Student: Which surface of the target does this antibody cover? The target is a bacterial polymerase beta nucleotidyltransferase domain-containing protein: MDKKEAIEKLRIYKKRLSQHMAFDKMVLFGSYARGTQREDSDVDVAIIVDEAPGDFFSTRPVLWKVRREVDDRIEPVLFETRHDESGFLSEIMRTGVLI

The starting antibody Fv is: VH: EVQLVESGGGLVQPGGSLRLSCAASGFTIGSYHMTWVRQAPGKGLEWVSYILSGSSYTYYADSVKGRFTISRDNSKNTLYLQMNSLRAEDTAVYYCARSSGYGDHGALKVWGQGTLVTVSS VL: DIQMTQSPSSLSASVGDRVTITCQASQDIFKGLNWYQQKPGKAPKLLIYDSTKLQTGVPSRFSGSGSGTDFTFTISSLQPEDIATYYCQQDMYPPQTFGQGTKVEIK

A model of the two together, with the target as the first chain:
């Protein structure tokens, strides 16, 4: 799968995920964002919210259930904008591809 | 430089109480999910409780629910486990552990050395 | 609660052997499976997270695979320093249950 196909699958994922939860942004990161992916690479995608509804563990399964409807290579990661002590979210926002 | 140090373990009688502390250094405790895991002598690991980053949301294993309370004090950068109505089966080494922040897995990446709690007559 | 069943409970192997440990979840946990190493008298150490991802600083002889309910942990060439007990853990649903552990010894 190339980057263009990954982005198309993520657009489908975004539409389906929005039927189950609210979120602010979806950003492709990792090897697909850099164009260095291999055939077996995961499609790393950040799901960005101001504050997760409910707790982290009640939200996380929703992300993974919805990915099965689209493509099992999608690797969703939930981020809250208030919790970026490592700077990882900031780097994703700087270098990633907005979906 | 990232470190967790547990303290407050000891010998206590059944029905007694004990408060465990977990001092964090090299990171801000309130920015991470924090977990207590225990291990009875010669036995496997047992998940006890967690507290989520940025909130007071908590969860407990059924075996300790209603008896144990997890909390944190961000001003002291310290996690606590208040253990009440202790039973012999609560005898274990208690570890505190840090997961990644909310944008990562529930995997436990940083562990303390553990503190022993012995509940015996 | 999700039951995590590890196999085998213990094993003995020679230095250089390929070692395989399996972990089965009682329900679908997707890739929410972690592997830990614990040496006697020490705290556990994270080796593998998200079923397949190697933690920073962990030797490449360690690997993981699987999704859903069936997971595998492999040491491609057993070394003397790999004597330990290994635990799987699911992190998808609280309580984040551990397997019972697999004790690995050198023959």
């Amino acid at each position: 799968m190339d980057k263009k196909e990954a982005i198309e699958k993520l657009r489908i994922y975004k539409k389906r995920l929005s039927q189950h939860m609210a979120f602010d942004k979806m950003v492709l990161f990792g090897s697909y964002a850099r164009g260095t992916q291999r055939e077996d690479s995961d499609v790393d995608v950040a799901i960005i919210v101001d504050e997760a509804p409910g707790d982290f563990f009640s939200t996380r399964p929703v992300l993974w259930k919805v990915r099965r409807e689209v493509d099992d290579r999608i690797e969703p990661v939930l981020f809250e904008t208030r919790h970026d002590e490592s700077g990882f979210l900031s780097e994703i926002m700087r270098t990633g591809v907005l979906i | 430089e990232v470190q967790l140090v547990e303290s407050g373990g000891g010998l206590v009688q059944p029905g007694g109480s004990l408060r465990l502390s977990c001092a964090a250094s090299g990171f801000t405790i309130g920015s991470y999910h924090m977990t207590w895991v225990r291990q009875a002598p010669g036995k496997g690991l047992e998940w006890v409780s967690y507290i989520l980053s940025g909130s007071s949301y908590t969860y407990y294993a059924d075996s300790v629910k209603g008896r144990f309370t997890i909390s944190r004090d961000n001003s002291k950068n310290t996690l606590y486990l208040q253990m009440n109505s202790l039973r012999a089966e609560d005898t274990a080494v208690y570890y505190c552990a840090r997961s990644s922040g909310y944008g990562d897995h529930g995997a436990l990446k940083v562990w303390g050395q553990g503190t022993l709690v012995t509940v015996s007559s | 609660d999700i039951q995590m069943t590890q196999s085998p409970s213990s094993l003995s192997a020679s230095v250089g052997d390929r070692v395989t440990i399996t972990c089965q979840a009682s329900q679908d946990i997707f890739k929410g499976l972690n592997w830990y190493q614990q040496k006697p008298g020490k705290a556990p150490k994270l080796l593998i997270y998200d079923s397949t991802k190697l933690q920073t600083g962990v030797p490449s002889r360690f690997s993981g695979s699987g999704s859903g309910t069936d997971f595998t942990f492999t040491i491609s060439s057993l070394q003397p320093e790999d004597i330990a007990t290994y635990y799987c853990q699911q992190d998808m649903y609280p309580p984040q249950t551990f397997g019972q552990g697999t004790k690995v010894e050198i023959k």

Tutor: It covers a largely helical face from D55 to R68, with exposed aromatic and basic side chains, plus the acidic D42, E75 and E85. Binder residues are marked HC or LC, for heavy or light chain, and numbered sequentially along each; unmarked residues are the target's. All structures and binding outcomes here are computed, not measured.

Student: What about Y to F at position 32 of HC with P to L at position 94 of LC? The tyrosine grazes E85, and the proline rests on F57.

Tutor: The pair is predicted to be harmless, but no better, so the start remains the best design so far. Both replacements keep those contacts, probably because they are similar in character, while contacts around D55 rearrange.

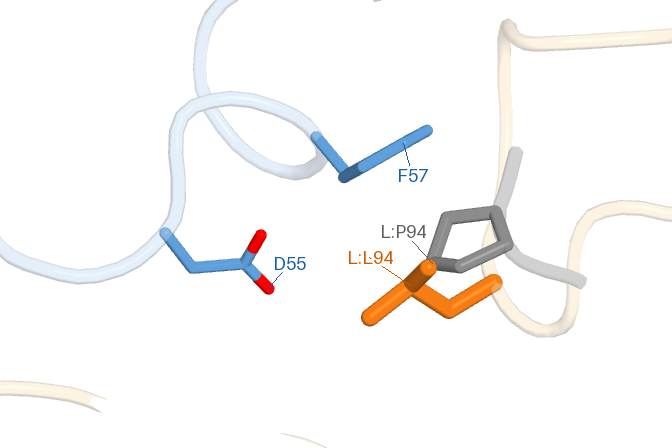
P to L at position 94 of LC beside D55 and F57, with the old side chain gray, the new orange and the target blue. Throughout, dashed lines are the polar contacts of just the one model drawn; a bond that most other predictions lack is treated as absent in the text.

Student: Next comes Y to N at position 102 of HC, which has no stable contact, with M to W at position 92 of LC, which lies against R60, P61 and W64.

Tutor: This candidate is predicted to be very harmful. It has no reliable pose, and the pair alone cannot tell us which edit is responsible.

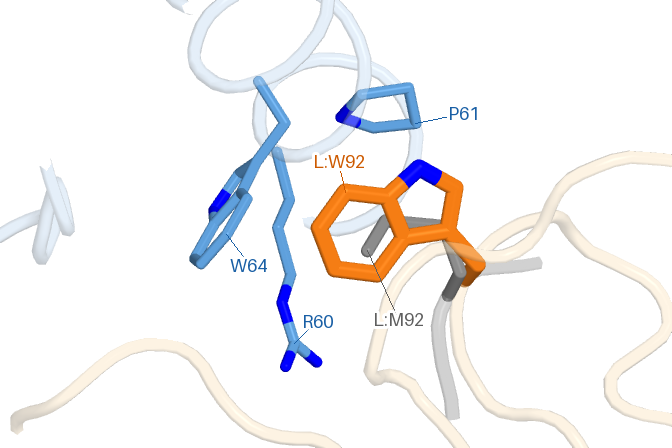
M to W at position 92 of LC, with R60, P61 and W64.

Student: LC F30 sits against W64, K65 and R68. What does F to G at position 30 do?

Tutor: It is predicted to be harmful, and the pose becomes uncertain. Glycine presumably leaves bare the indole and long aliphatic stems that the ring covered.

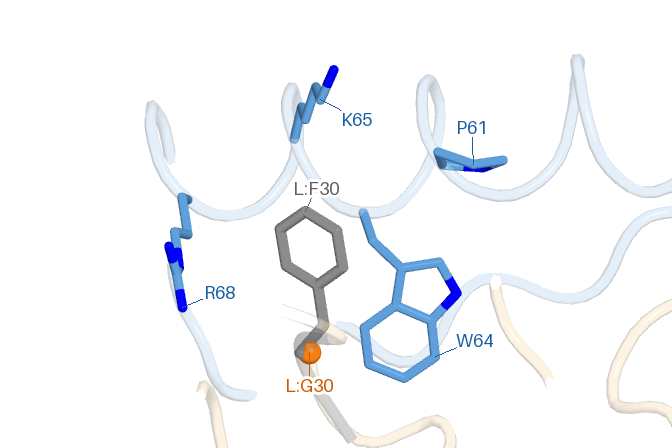
F to G at position 30 of LC, overlaid on the earlier pose near W64, K65 and R68.

Student: And M to W at position 92 of LC alone, against R60, P61 and W64?

Tutor: That too is predicted to be harmful, though less so than the pair. No dependable pose emerges. Flexible methionine may fit a space that a broad, rigid indole cannot.

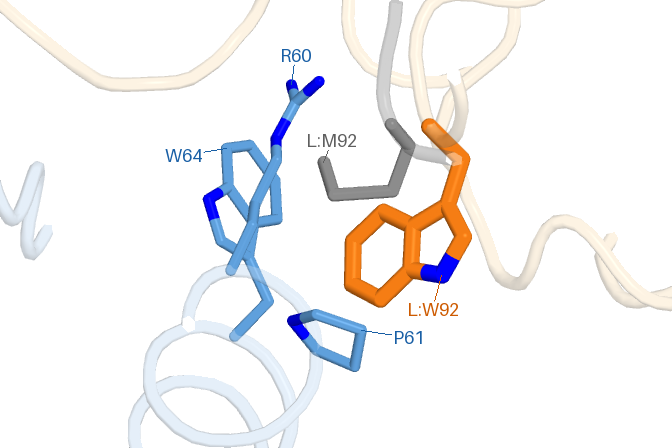
M to W at position 92 of LC among R60, P61 and W64.

Student: Take Y to W at position 102 of HC, which lacks a steady partner, with F to E at position 30 of LC, on W64, K65 and R68.

Tutor: Together they are predicted to be harmful. HC W102 reaches F29 and F88, and LC E30 keeps its neighbors and forms a salt bridge with R68. But the pose shifts, losing the HC Y50 hydrogen bond to D55 and the LC K31 bridge to D42. The new contacts apparently don't compensate, though neither edit is isolated.

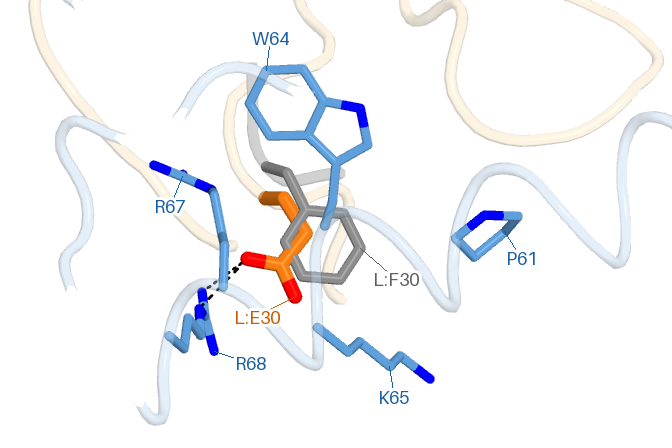
F to E at position 30 of LC, with W64, K65 and R68.

Student: LC D28 forms a salt bridge with R68. What about D to K at position 28?

Tutor: The reversal is predicted to be severely harmful. The binder has no convincing placement, plausibly because attraction to R68 becomes repulsion.

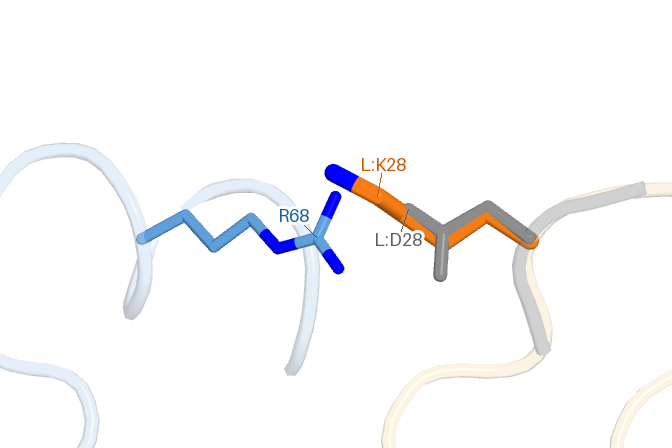
D to K at position 28 of LC, overlaid on the earlier pose beside R68.

Student: HC T28 hydrogen-bonds to E85 through both backbone and side chain. How does T to R at position 28 fare?

Tutor: It is predicted to be harmless, with no gain, and is not kept. The backbone bond survives, and arginine leans on E85 without forming a salt bridge. Opposite charges nearby don't guarantee a benefit.

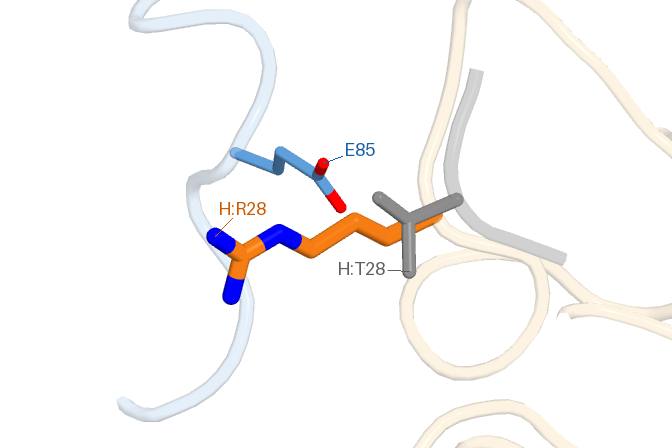
T to R at position 28 of HC beside E85.

Student: LC Y93 rests on P61. What about Y to E at position 93?

Tutor: This is predicted to be harmful. Glutamate finds no lasting contact, the pose moves, and several HC contacts with D55 disappear. Aromatic rings pair well with proline, so the tyrosine probably helps seat the binder.

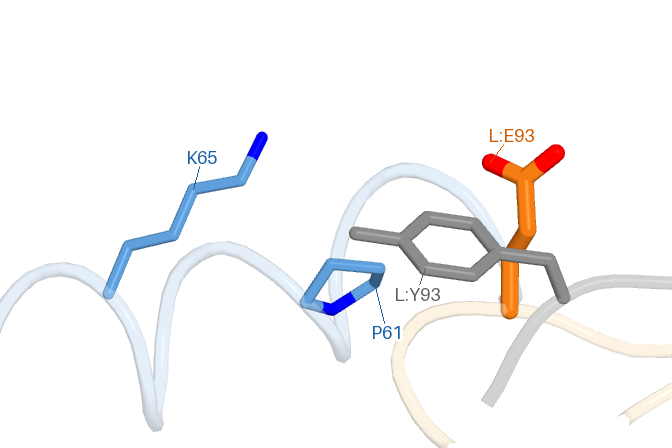
Y to E at position 93 of LC, with P61 and K65.

Student: And T to Y at position 28 of HC, where threonine bonds to E85?

Tutor: Predicted to be harmless, it leaves the start as the best design so far. Tyrosine only brushes E85, and the LC D50 bridge to R60 also goes. The threonine's hydrogen bonds seem dispensable in this design.

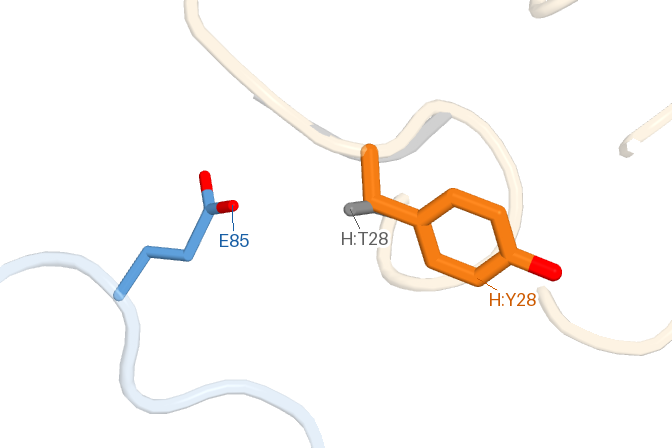
T to Y at position 28 of HC near E85, with the old binder overlaid on the new pose.

Student: What of F to A at position 30 of LC, the ring on W64, K65 and R68?

Tutor: The edit is predicted to be harmful, with no trustworthy pose. Alanine, glycine and the candidate carrying glutamate all fall short, suggesting that this patch prefers a large nonpolar surface.

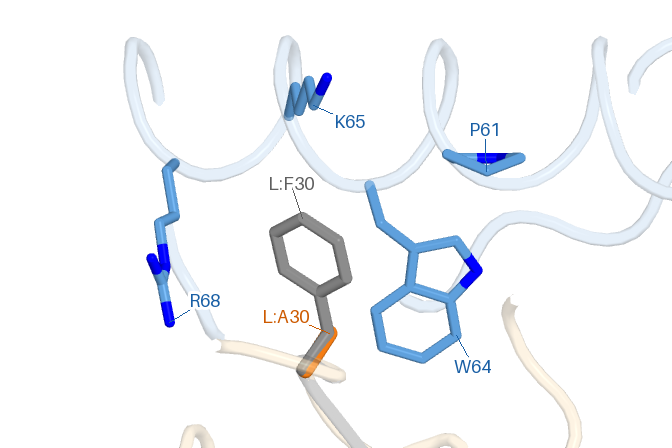
F to A at position 30 of LC, overlaid on the earlier pose near W64, K65 and R68.

Student: Now Y to N at position 102 of HC by itself, replacing the tyrosine that has no stable contact?

Tutor: It is predicted to be helpful and gives the new best design so far. HC N102 nestles against F79 and H83 and hydrogen-bonds to the backbone of E80 and H83, although the LC D50 bridge to R60 is lost. A small amide likely suits this exposed backbone. The earlier pair's trouble therefore seems tied to LC W92.

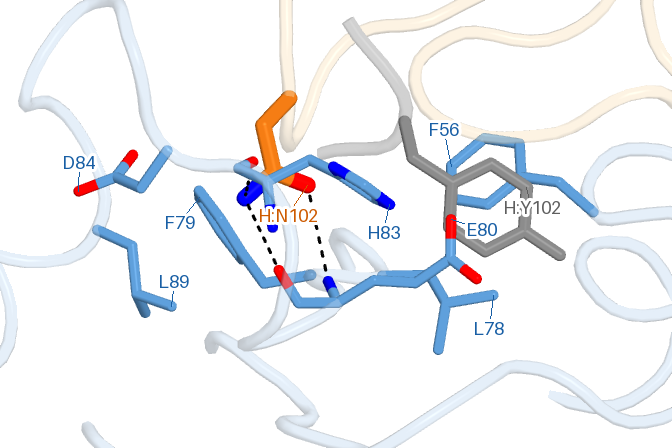
Y to N at position 102 of HC, with F79, E80 and H83.

Student: Building on that, HC G54 just skims R82 and H83. What about G to N at position 54?

Tutor: It is predicted to be harmless, without improvement, so it is set aside. Asparagine only skims E51, R82 and H83, probably too peripheral to matter. HC Y59 takes over from HC Y50 at D55.

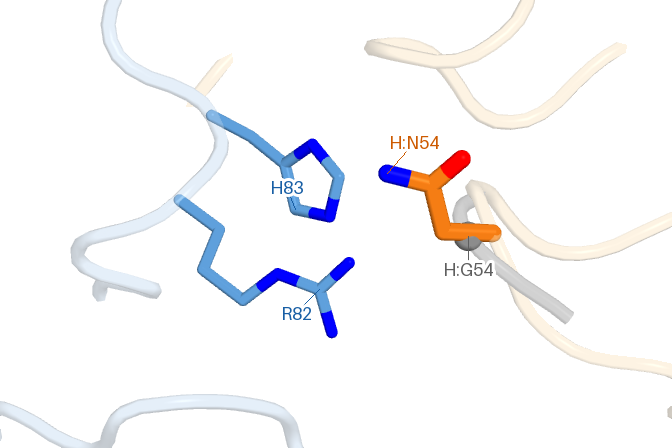
G to N at position 54 of HC near R82 and H83, with the old binder overlaid on the new pose.

Student: HC G103 lies in faint contact with V77, L78 and F79. And G to I at position 103?

Tutor: This one is predicted to be helpful, and joins HC N102 in the best design so far. Isoleucine presses against V77 and F79, likely covering hydrophobic surface that glycine left open. HC N102 trades its F79 contact and H83 bond for a backbone-to-backbone bond with E80, and HC D104 gains a salt bridge with R60.

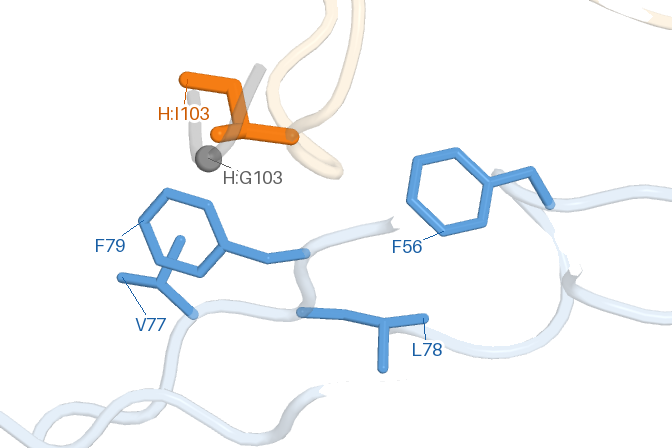
G to I at position 103 of HC, with V77, L78 and F79.

Student: What if HC takes both G to N at position 54, at the fringe of R82 and H83, and I to T at position 103, on V77 and F79?

Tutor: The combination is predicted to be helpful, and both edits enter the best design so far. HC T103, beta-branched like isoleucine, keeps V77 and F79, while HC N54 only grazes E80 and R82. HC H105 gains V77, and HC T28 bonds to E85 through its backbone as HC S31 loses that partner. The smaller threonine may let the loop settle, but it never appears alone, so the credit stays with the pair.

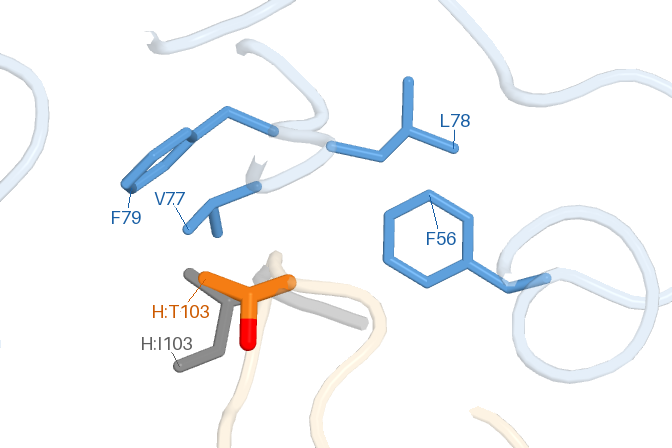
I to T at position 103 of HC, with V77, L78 and F79.

Student: HC Y57 covers the target's G54 and D55. How about Y to E at position 57?

Tutor: It is predicted to be strongly harmful. Glutamate still touches D55, putting two negative charges together, which likely repel. The HC Y50 bond to D55 and the HC H33 contact with F56 also go.

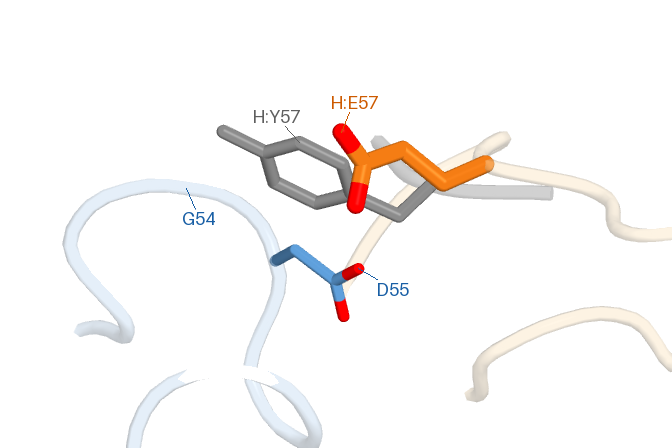
Y to E at position 57 of HC beside the target's G54 and D55.

Student: HC F27 hardly reaches E85. What does F to L at position 27 do?

Tutor: That is predicted to be very harmful. Leucine has no steady target contact, HC T28 loses its bonds to E85, and HC S31 leaves H83. The residue's own contacts don't explain this; the ring may support the CDR-H1 loop from within.

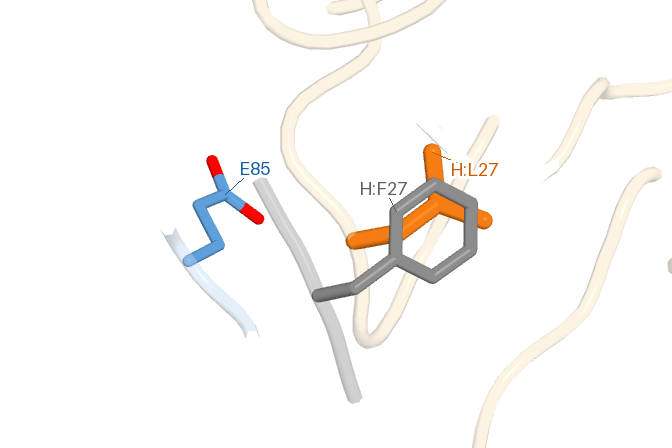
F to L at position 27 of HC near E85.

Student: HC N102 now lies against E80 and H83, bonding to the E80 backbone and to D84. What about N to R at position 102?

Tutor: The swap is predicted to be highly harmful. Arginine touches F88 instead, and those hydrogen bonds vanish, as do those from HC T28 to E85. It is probably too long for the asparagine's niche, despite the acids nearby.

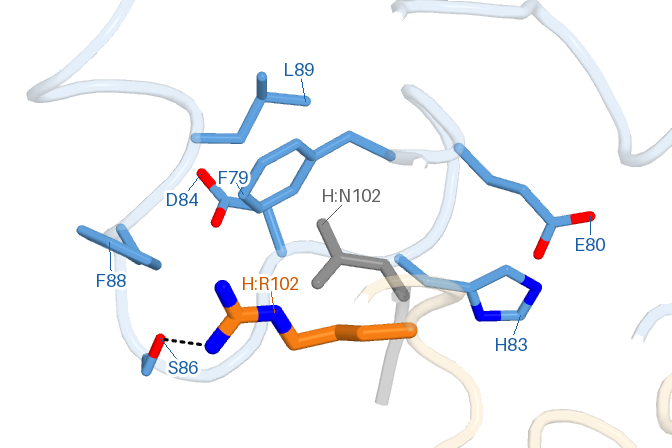
N to R at position 102 of HC, with E80, H83, D84 and F88.

Student: Which design is best overall?

Tutor: The one with HC N54, HC N102 and HC T103. It is predicted to be far better than the start, with a confidently modelled interface: VH: EVQLVESGGGLVQPGGSLRLSCAASGFTIGSYHMTWVRQAPGKGLEWVSYILSNSSYTYYADSVKGRFTISRDNSKNTLYLQMNSLRAEDTAVYYCARSSGNTDHGALKVWGQGTLVTVSS VL: DIQMTQSPSSLSASVGDRVTITCQASQDIFKGLNWYQQKPGKAPKLLIYDSTKLQTGVPSRFSGSGSGTDFTFTISSLQPEDIATYYCQQDMYPPQTFGQGTKVEIK

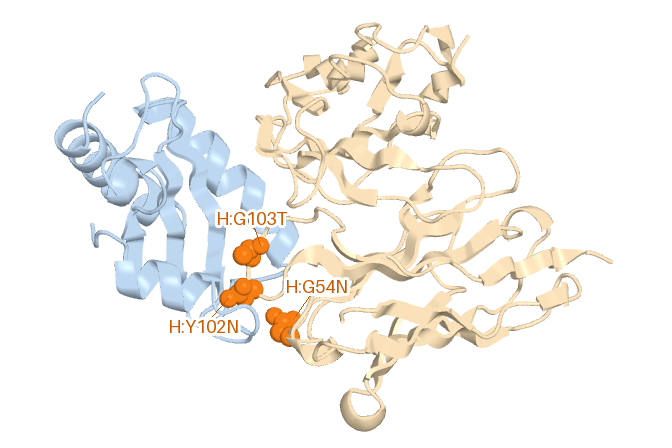
The whole final complex, with the target pale blue, the binder pale orange and changed side chains as orange spheres.

Student: So what does this target want from a binder?

Tutor: On the helical face, the predictions favor an aromatic LC F30 over W64, K65 and R68, flexible LC M92 beside R60, P61 and W64, LC Y93 on P61, and acidic LC D28 opposite R68. Along the strand from V77 to E80, they favor a short amide at HC 102 for hydrogen bonding and a beta-branched side chain at HC 103 against V77 and F79. They also favor keeping HC Y57 beside D55 and HC F27 in its loop, while HC 28 and HC 54 look tolerant.

They argue against placing like charges by R68 or D55, shrinking LC F30, or putting tryptophan at LC 92 or arginine at HC 102.